The target is an aldolase from Alphaproteobacteria, possibly a single domain of it: MPNKKLSTTHEVNHALMTELEFKAVARRNKLLGYWLGDMMGLDEAAAEDYAIQVVYSDLEEPGDEDVIRKVMADIGENNLDVSEENIRQELDHLIRVARGQIEDESQ

The starting binder is a nanobody of 125 residues: QVQLQESGGGLVQAGGSLRLSCAASGHTSRLQVMGWFRQAPGKEREFVGAIEKYEGYTSYADSVKDRFTISRDNAKNTVYLEMNNLKPEDTAVYYCAASRRYSDDVSDPNVYDYWGQGTQVTVSS

The site lies on the target's helices. One stretch runs from K30 to E48 and another from E90 to E105, both mixing charged and hydrophobic side chains. The nanobody approaches mainly with its three binding loops, CDR1, CDR2 and CDR3. Numbering is sequential along each chain and follows no antibody scheme.

All structures and binding outcomes here are computed, not measured. Each round makes one or more swaps in the template, meaning the best design so far.

Round 1. Suppose someone swaps Y to E at position 102, in CDR3. Would that be an upgrade for binding?

Result: No, a large predicted downgrade. Binder Y102 rests against target L31, L94 and V97 and makes a backbone hydrogen bond to target H93. With glutamate, the binder cannot be placed reliably. Trading a ring for a charge beside these hydrophobic residues is probably costly.

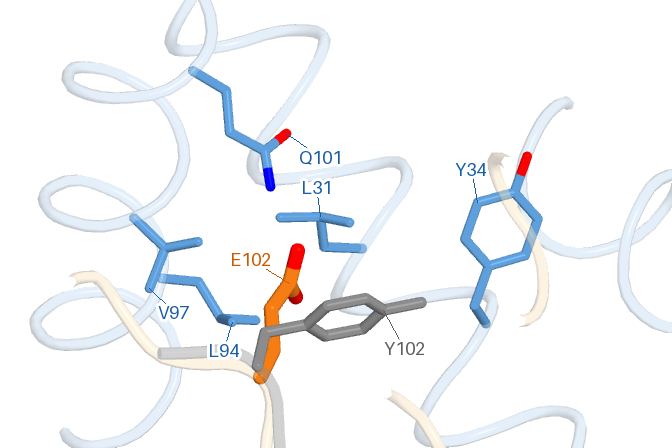
Y to E at position 102, laid onto the template's pose, with the old side chain gray, the new one orange, and target L31, Y34, L94, V97 and Q101 blue. Each close-up shows one of several predicted models, with close polar atoms joined by dashes; the text counts only contacts that most of the models share.

Round 2. Could you assess whether Y to W at position 102 makes a better or a worse binder?

Result: A worse binder, by prediction. Tryptophan is still aromatic, yet no dependable pose emerges. Its double ring may be too bulky for the place tyrosine occupies among target L31, L94 and V97.

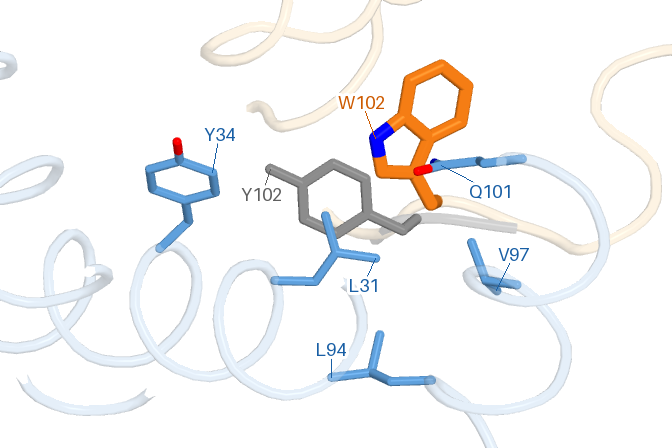
Y to W at position 102, with target L31, Y34, L94 and V97.

Round 3. Is the combination of R to T at position 30, E to D at position 55 and Y to R at position 57 an upgrade over the template?

Result: No, predicted binding falls sharply. In the template, CDR1's R30 only grazes target D38 and M39. In CDR2, E55 engages target K30 and Y34, while Y57 meets target Q101, D104 and E105. The variant's pose is uncertain, and this round cannot divide the blame.

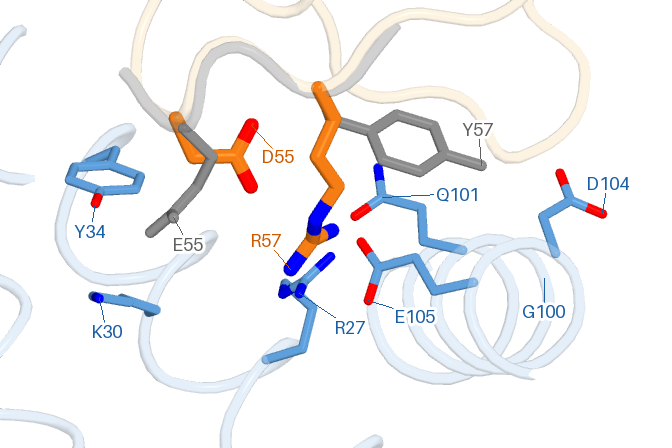
Y to R at position 57 and E to D at position 55, laid onto the template's pose, with target K30, Y34, Q101 and D104.

Round 4. Suppose CDR3 takes R to N at position 101. Would binding improve?

Result: Yes, a predicted upgrade, and this becomes the template. Arginine forms a salt bridge with target E90 and leans on target H93; asparagine instead hydrogen-bonds to target W35. Binder R30 and Y57 also gain packing against target D38 and D104, respectively. A compact polar residue may let the loops settle more closely, outweighing the lost salt bridge.

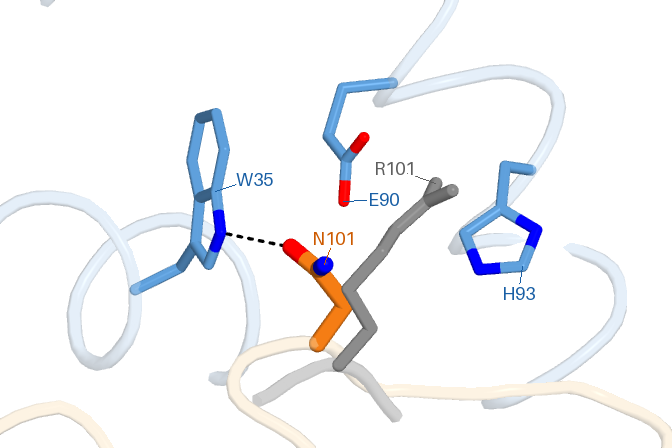
R to N at position 101, with target W35, E90 and H93.

Round 5. Could you judge whether E to D at position 55, alone, makes the binder better or worse?

Result: A much worse binder is predicted. Binder E55 makes a salt bridge with target K30 and both hydrogen-bonds to and lies against target Y34. Aspartate gives no trustworthy pose. It has the same charge but is one carbon shorter, so reach probably matters.

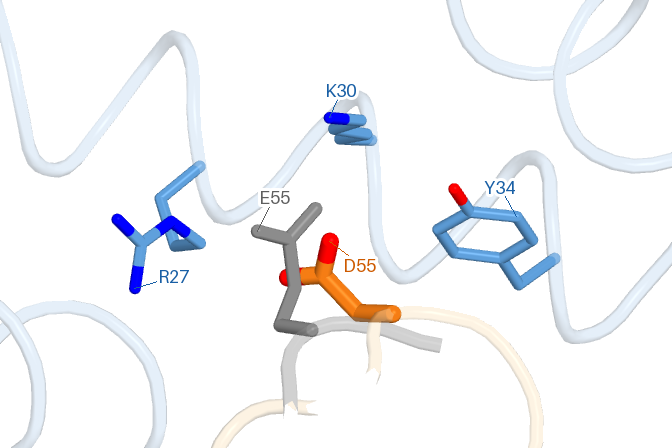
E to D at position 55, with target R27, K30 and Y34.

Round 6. Is Q to L at position 32, in CDR1, an upgrade over the template?

Result: Yes, it is a computed upgrade, and the swap is carried forward. Glutamine touches target W35 and hydrogen-bonds to target D38. Leucine keeps only the W35 contact, and binder E52 loses its hydrogen bond to target Q101. A nonpolar partner may suit the tryptophan ring well enough to repay both losses.

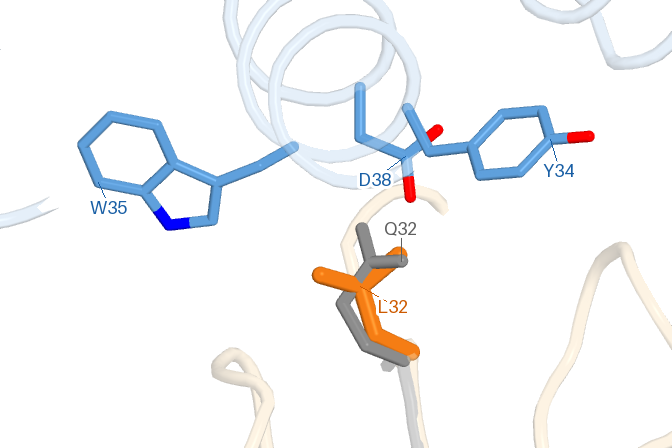
Q to L at position 32, with target Y34, W35 and D38.

Round 7. Suppose someone makes the E to D swap at position 55 with binder L32 now in place. Would that be an upgrade?

Result: No, a steep downgrade in modelled binding. Glutamate still links target K30 and Y34 in this template, and the shorter aspartate again leaves the binder's placement unresolved.

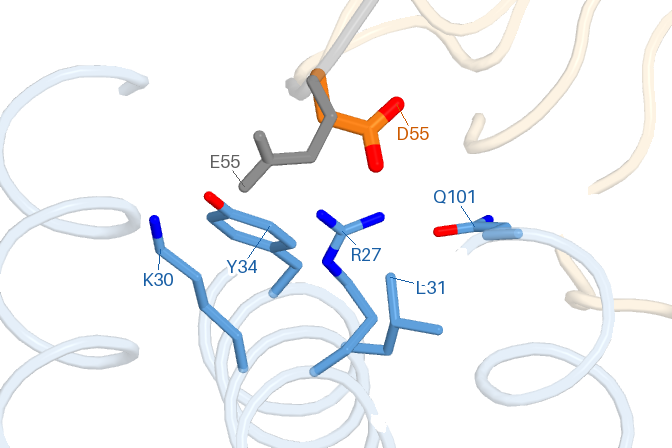
E to D at position 55, laid onto the template's pose, with target R27, K30 and Y34.

Round 8. Would you expect Y to I at position 57 to give a better or a worse binder?

Result: A far worse one, as modelled. Isoleucine still meets target Q101 but loses tyrosine's packing and hydrogen bond with target D104. Other contacts go too: binder Y54 with target E48, binder N101 with target W35, and binder Y102 with target Y34. Tyrosine's long ring and hydroxyl may help steady the whole interface.

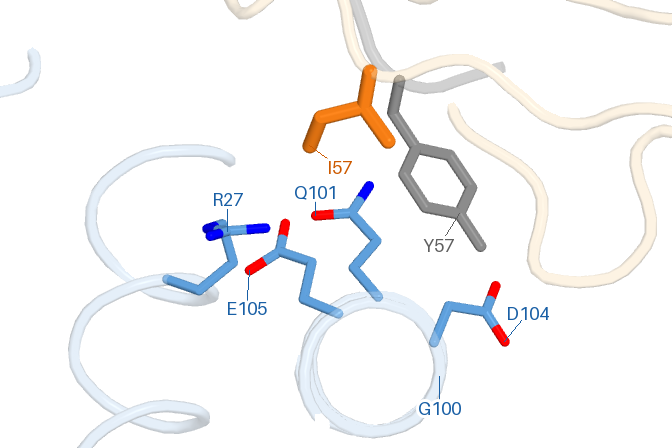
Y to I at position 57, with target G100, Q101, D104 and E105.

Round 9. Are R to H at position 30, L to F at position 32 and Y to W at position 102 together an upgrade?

Result: No, they are a large predicted downgrade. Binder H30 hydrogen-bonds to target D38 but gives up arginine's contact with target M39. Binder F32 reaches target D38 as well as W35, and binder W102 loses target V97. Binder Y54 and N101 also let go of target D38 and W35, respectively. Crowding by larger rings is plausible, though no swap is isolated here.

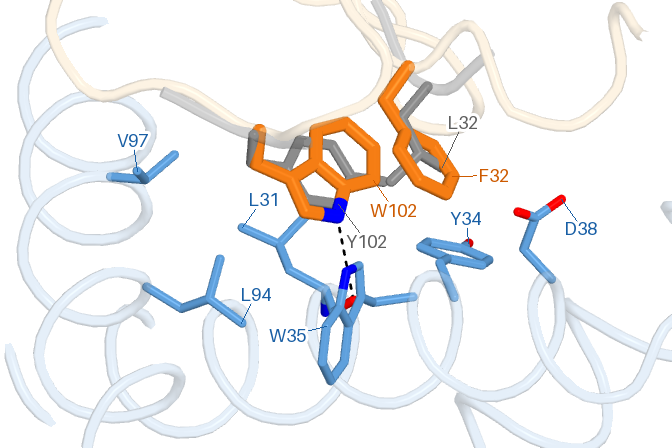
Y to W at position 102 and L to F at position 32, with target L31, W35, D38, L94 and V97.

Round 10. Suppose CDR3 receives Y to F at position 102, S to L at position 103 and V to P at position 106. Would that help binding?

Result: Yes, a predicted upgrade, and all three enter the template. Phenylalanine keeps tyrosine's contacts with target L31, Y34, L94 and V97 and the backbone bond to target H93, so the hydroxyl seems dispensable. Before and after, binder position 103 only brushes target H93 and V97, and position 106 makes no lasting contact.

Binder E52 regains its hydrogen bond to target Q101, and binder N101 switches its own from target W35 to E90. Binder Y54 and Y57 lose packing against target E48 and D104, respectively. Proline might stiffen the loop, but the credit belongs to the set.

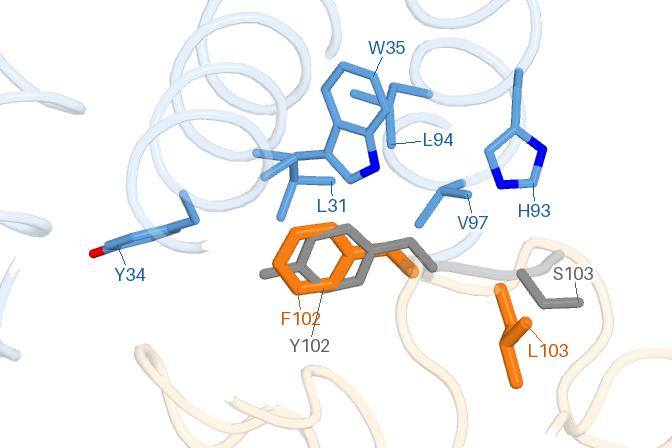
Y to F at position 102 and S to L at position 103, with target L31, Y34, H93, L94 and V97.

Round 11. Could you assess whether E to D at position 55 makes this revised binder better or worse?

Result: Much worse, by prediction. Binder E55 holds target K30 and Y34 despite the nearby negative charge of target E48. Aspartate loses both partners and only skims target H93 and R96, across the site, which suggests that the binder has shifted.

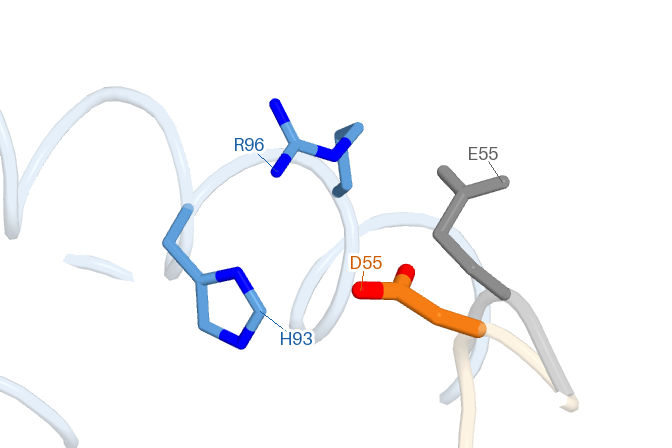
E to D at position 55, with the old binder laid onto the new pose beside target H93 and R96.

Round 12. Is F to H at position 102 an upgrade over the template?

Result: No, it is a computed downgrade. Histidine retains phenylalanine's contacts and adds a hydrogen bond to the backbone of target L31, while binder Y54 regains target E48. The contacts do not explain the decline; burying a more polar ring may cost more than the new bond returns.

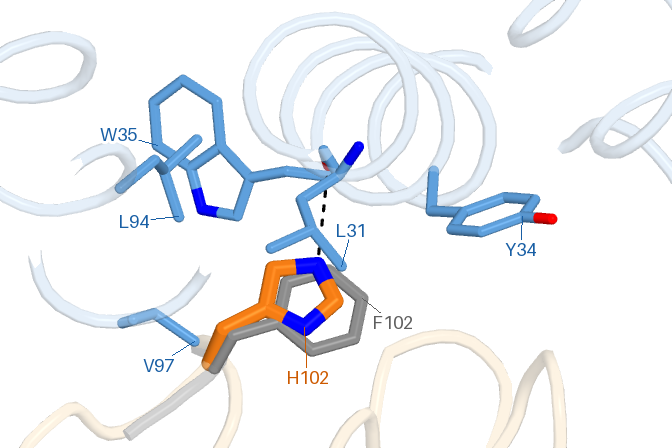
F to H at position 102, with target L31, Y34, L94 and V97.

Round 13. Suppose the swap is F to Q at position 102. Would that be an upgrade?

Result: No, a large downgrade is predicted. Glutamine keeps target L31, H93, L94 and V97 but loses Y34. Binder E52 and N101 lose their hydrogen bonds to the target, although binder Y54, E55 and Y57 gain packing. A flexible polar amide is probably a poor substitute for a flat hydrophobic ring.

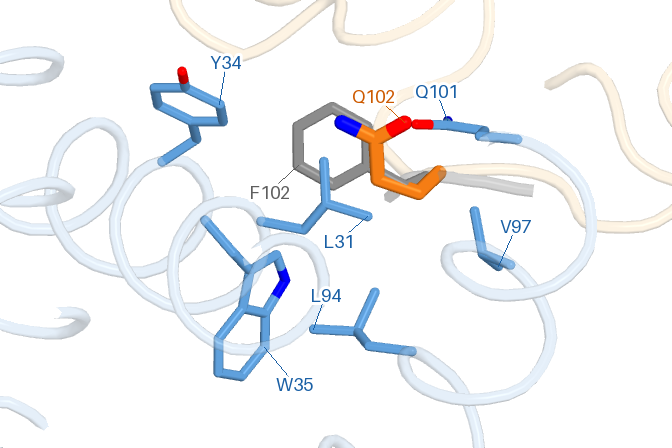
F to Q at position 102, with target L31, Y34, L94, V97 and Q101.

Round 14. Can you tell whether S to G at position 29, in CDR1, makes a better or a worse binder?

Result: Neither; predicted binding stays comparable, and the template keeps serine. Both residues make only glancing contact with target D38, so little seems to depend on this side chain.

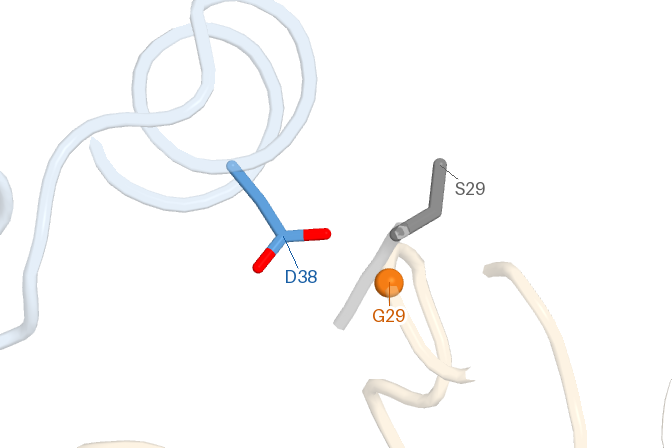
S to G at position 29, with target D38.

Round 15. Is the set of K to R at position 53, N to A at position 101 and D to Y at position 104 an upgrade?

Result: No, it is a modelled downgrade. Binder position 53 hardly reaches target E44 either way. Alanine loses asparagine's hydrogen bond to target E90. Binder Y104 still lies against target R96 and V97 but lacks aspartate's salt bridge to R96, and binder F102 loses target V97. Any of these losses could contribute.

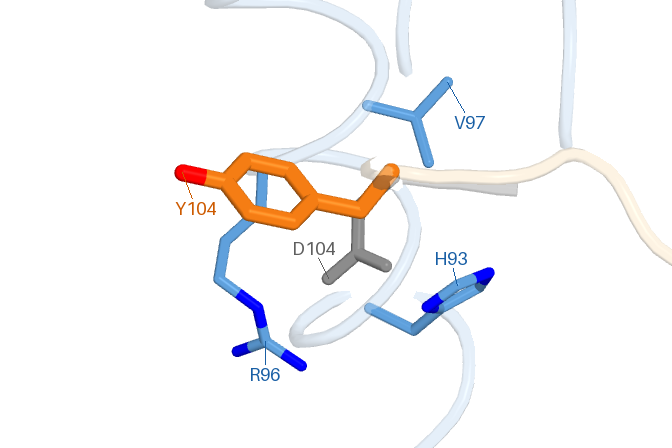
D to Y at binder position 104, with target H93, R96 and V97.

Round 16. Suppose someone combines R to Y at position 30, L to G at position 32 and K to H at position 53. Would binding improve?

Result: No, a large predicted downgrade, with no reliable pose. In the template, binder R30 and K53 lightly touch target D38 and E44, respectively, while binder L32 sits against target W35. Glycine removes that side chain and may loosen CDR1, but the other swaps could also matter.

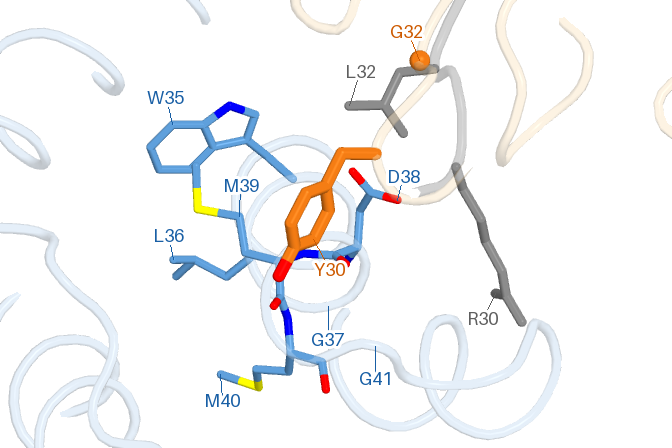
R to Y at position 30 and L to G at position 32, laid onto the template's pose, with target W35, D38 and M39.

Round 17. Could you judge whether N to L at position 101 gives a better or a worse binder?

Result: A worse binder is expected. Leucine exchanges the hydrogen bond to target E90 for packing against target W35. Since the two side chains are similar in size, asparagine's polarity seems to be useful here.

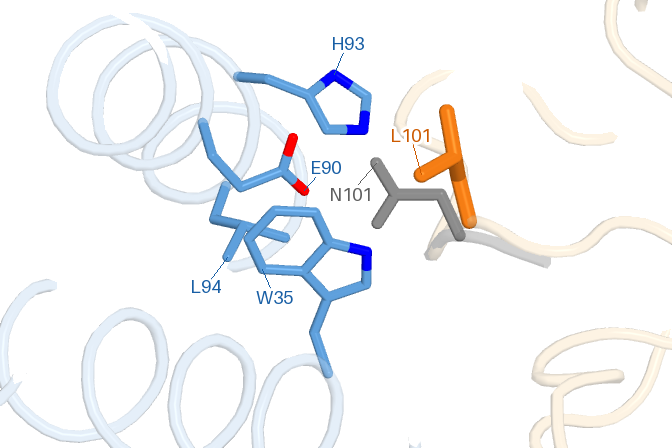
N to L at position 101, with target W35, E90, H93 and L94.

Round 18. Is F to W at position 102 an upgrade over the template?

Result: No, it is a large computed downgrade. Tryptophan keeps phenylalanine's contacts and adds a hydrogen bond to the backbone of target L31, so the contacts alone offer no explanation. As in round 2, the larger ring may strain the fit.

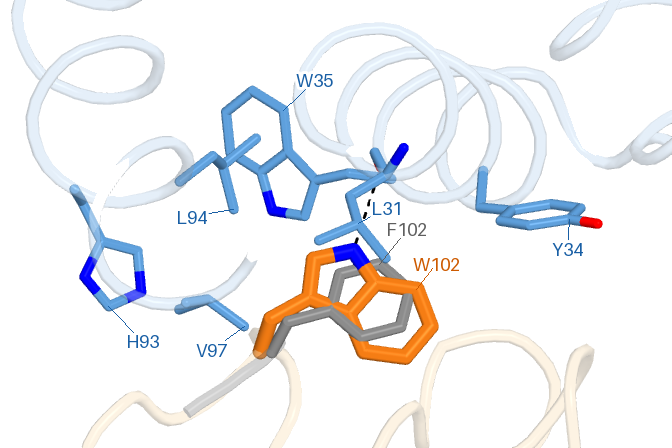
F to W at position 102, with target L31, Y34, H93, L94 and V97.

The best design overall comes from round 10. It carries Q to L at position 32, R to N at 101, Y to F at 102, S to L at 103 and V to P at 106. Its interface is modelled with confidence, and its predicted binding is far better than the starting binder's.

Its sequence is: QVQLQESGGGLVQAGGSLRLSCAASGHTSRLLVMGWFRQAPGKEREFVGAIEKYEGYTSYADSVKDRFTISRDNAKNTVYLEMNNLKPEDTAVYYCAASRNFLDDPSDPNVYDYWGQGTQVTVSS

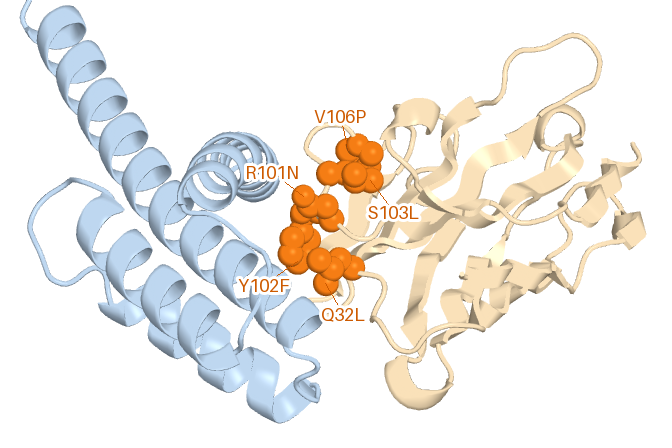
The whole final complex, with the target pale blue, the binder pale orange and the side chains that differ from the start as orange spheres.

For this target, the predictions favor a single, largely nonpolar ring at binder position 102, set against target L31, Y34, L94 and V97. Phenylalanine serves in the best design, and tyrosine makes the same contacts. At binder position 101 they favor compact, polar asparagine over arginine or leucine, and at position 32 leucine against target W35. In CDR2 they favor glutamate at 55, long enough to reach target K30 and Y34, and tyrosine at 57, spanning target Q101 and D104.

Further modelled support comes from residues never varied alone: binder E52 with target Q101, binder Y54 with target Y34, E44 and A47, the binder's framework N74 with target E44, and binder D104 with target R96 and V97.

The predictions argue against shortening binder E55, replacing binder Y57 with isoleucine, or putting a charged, strongly polar or oversized side chain at position 102. An added hydrogen bond there does not appear to make up for a side chain of unsuitable size or polarity.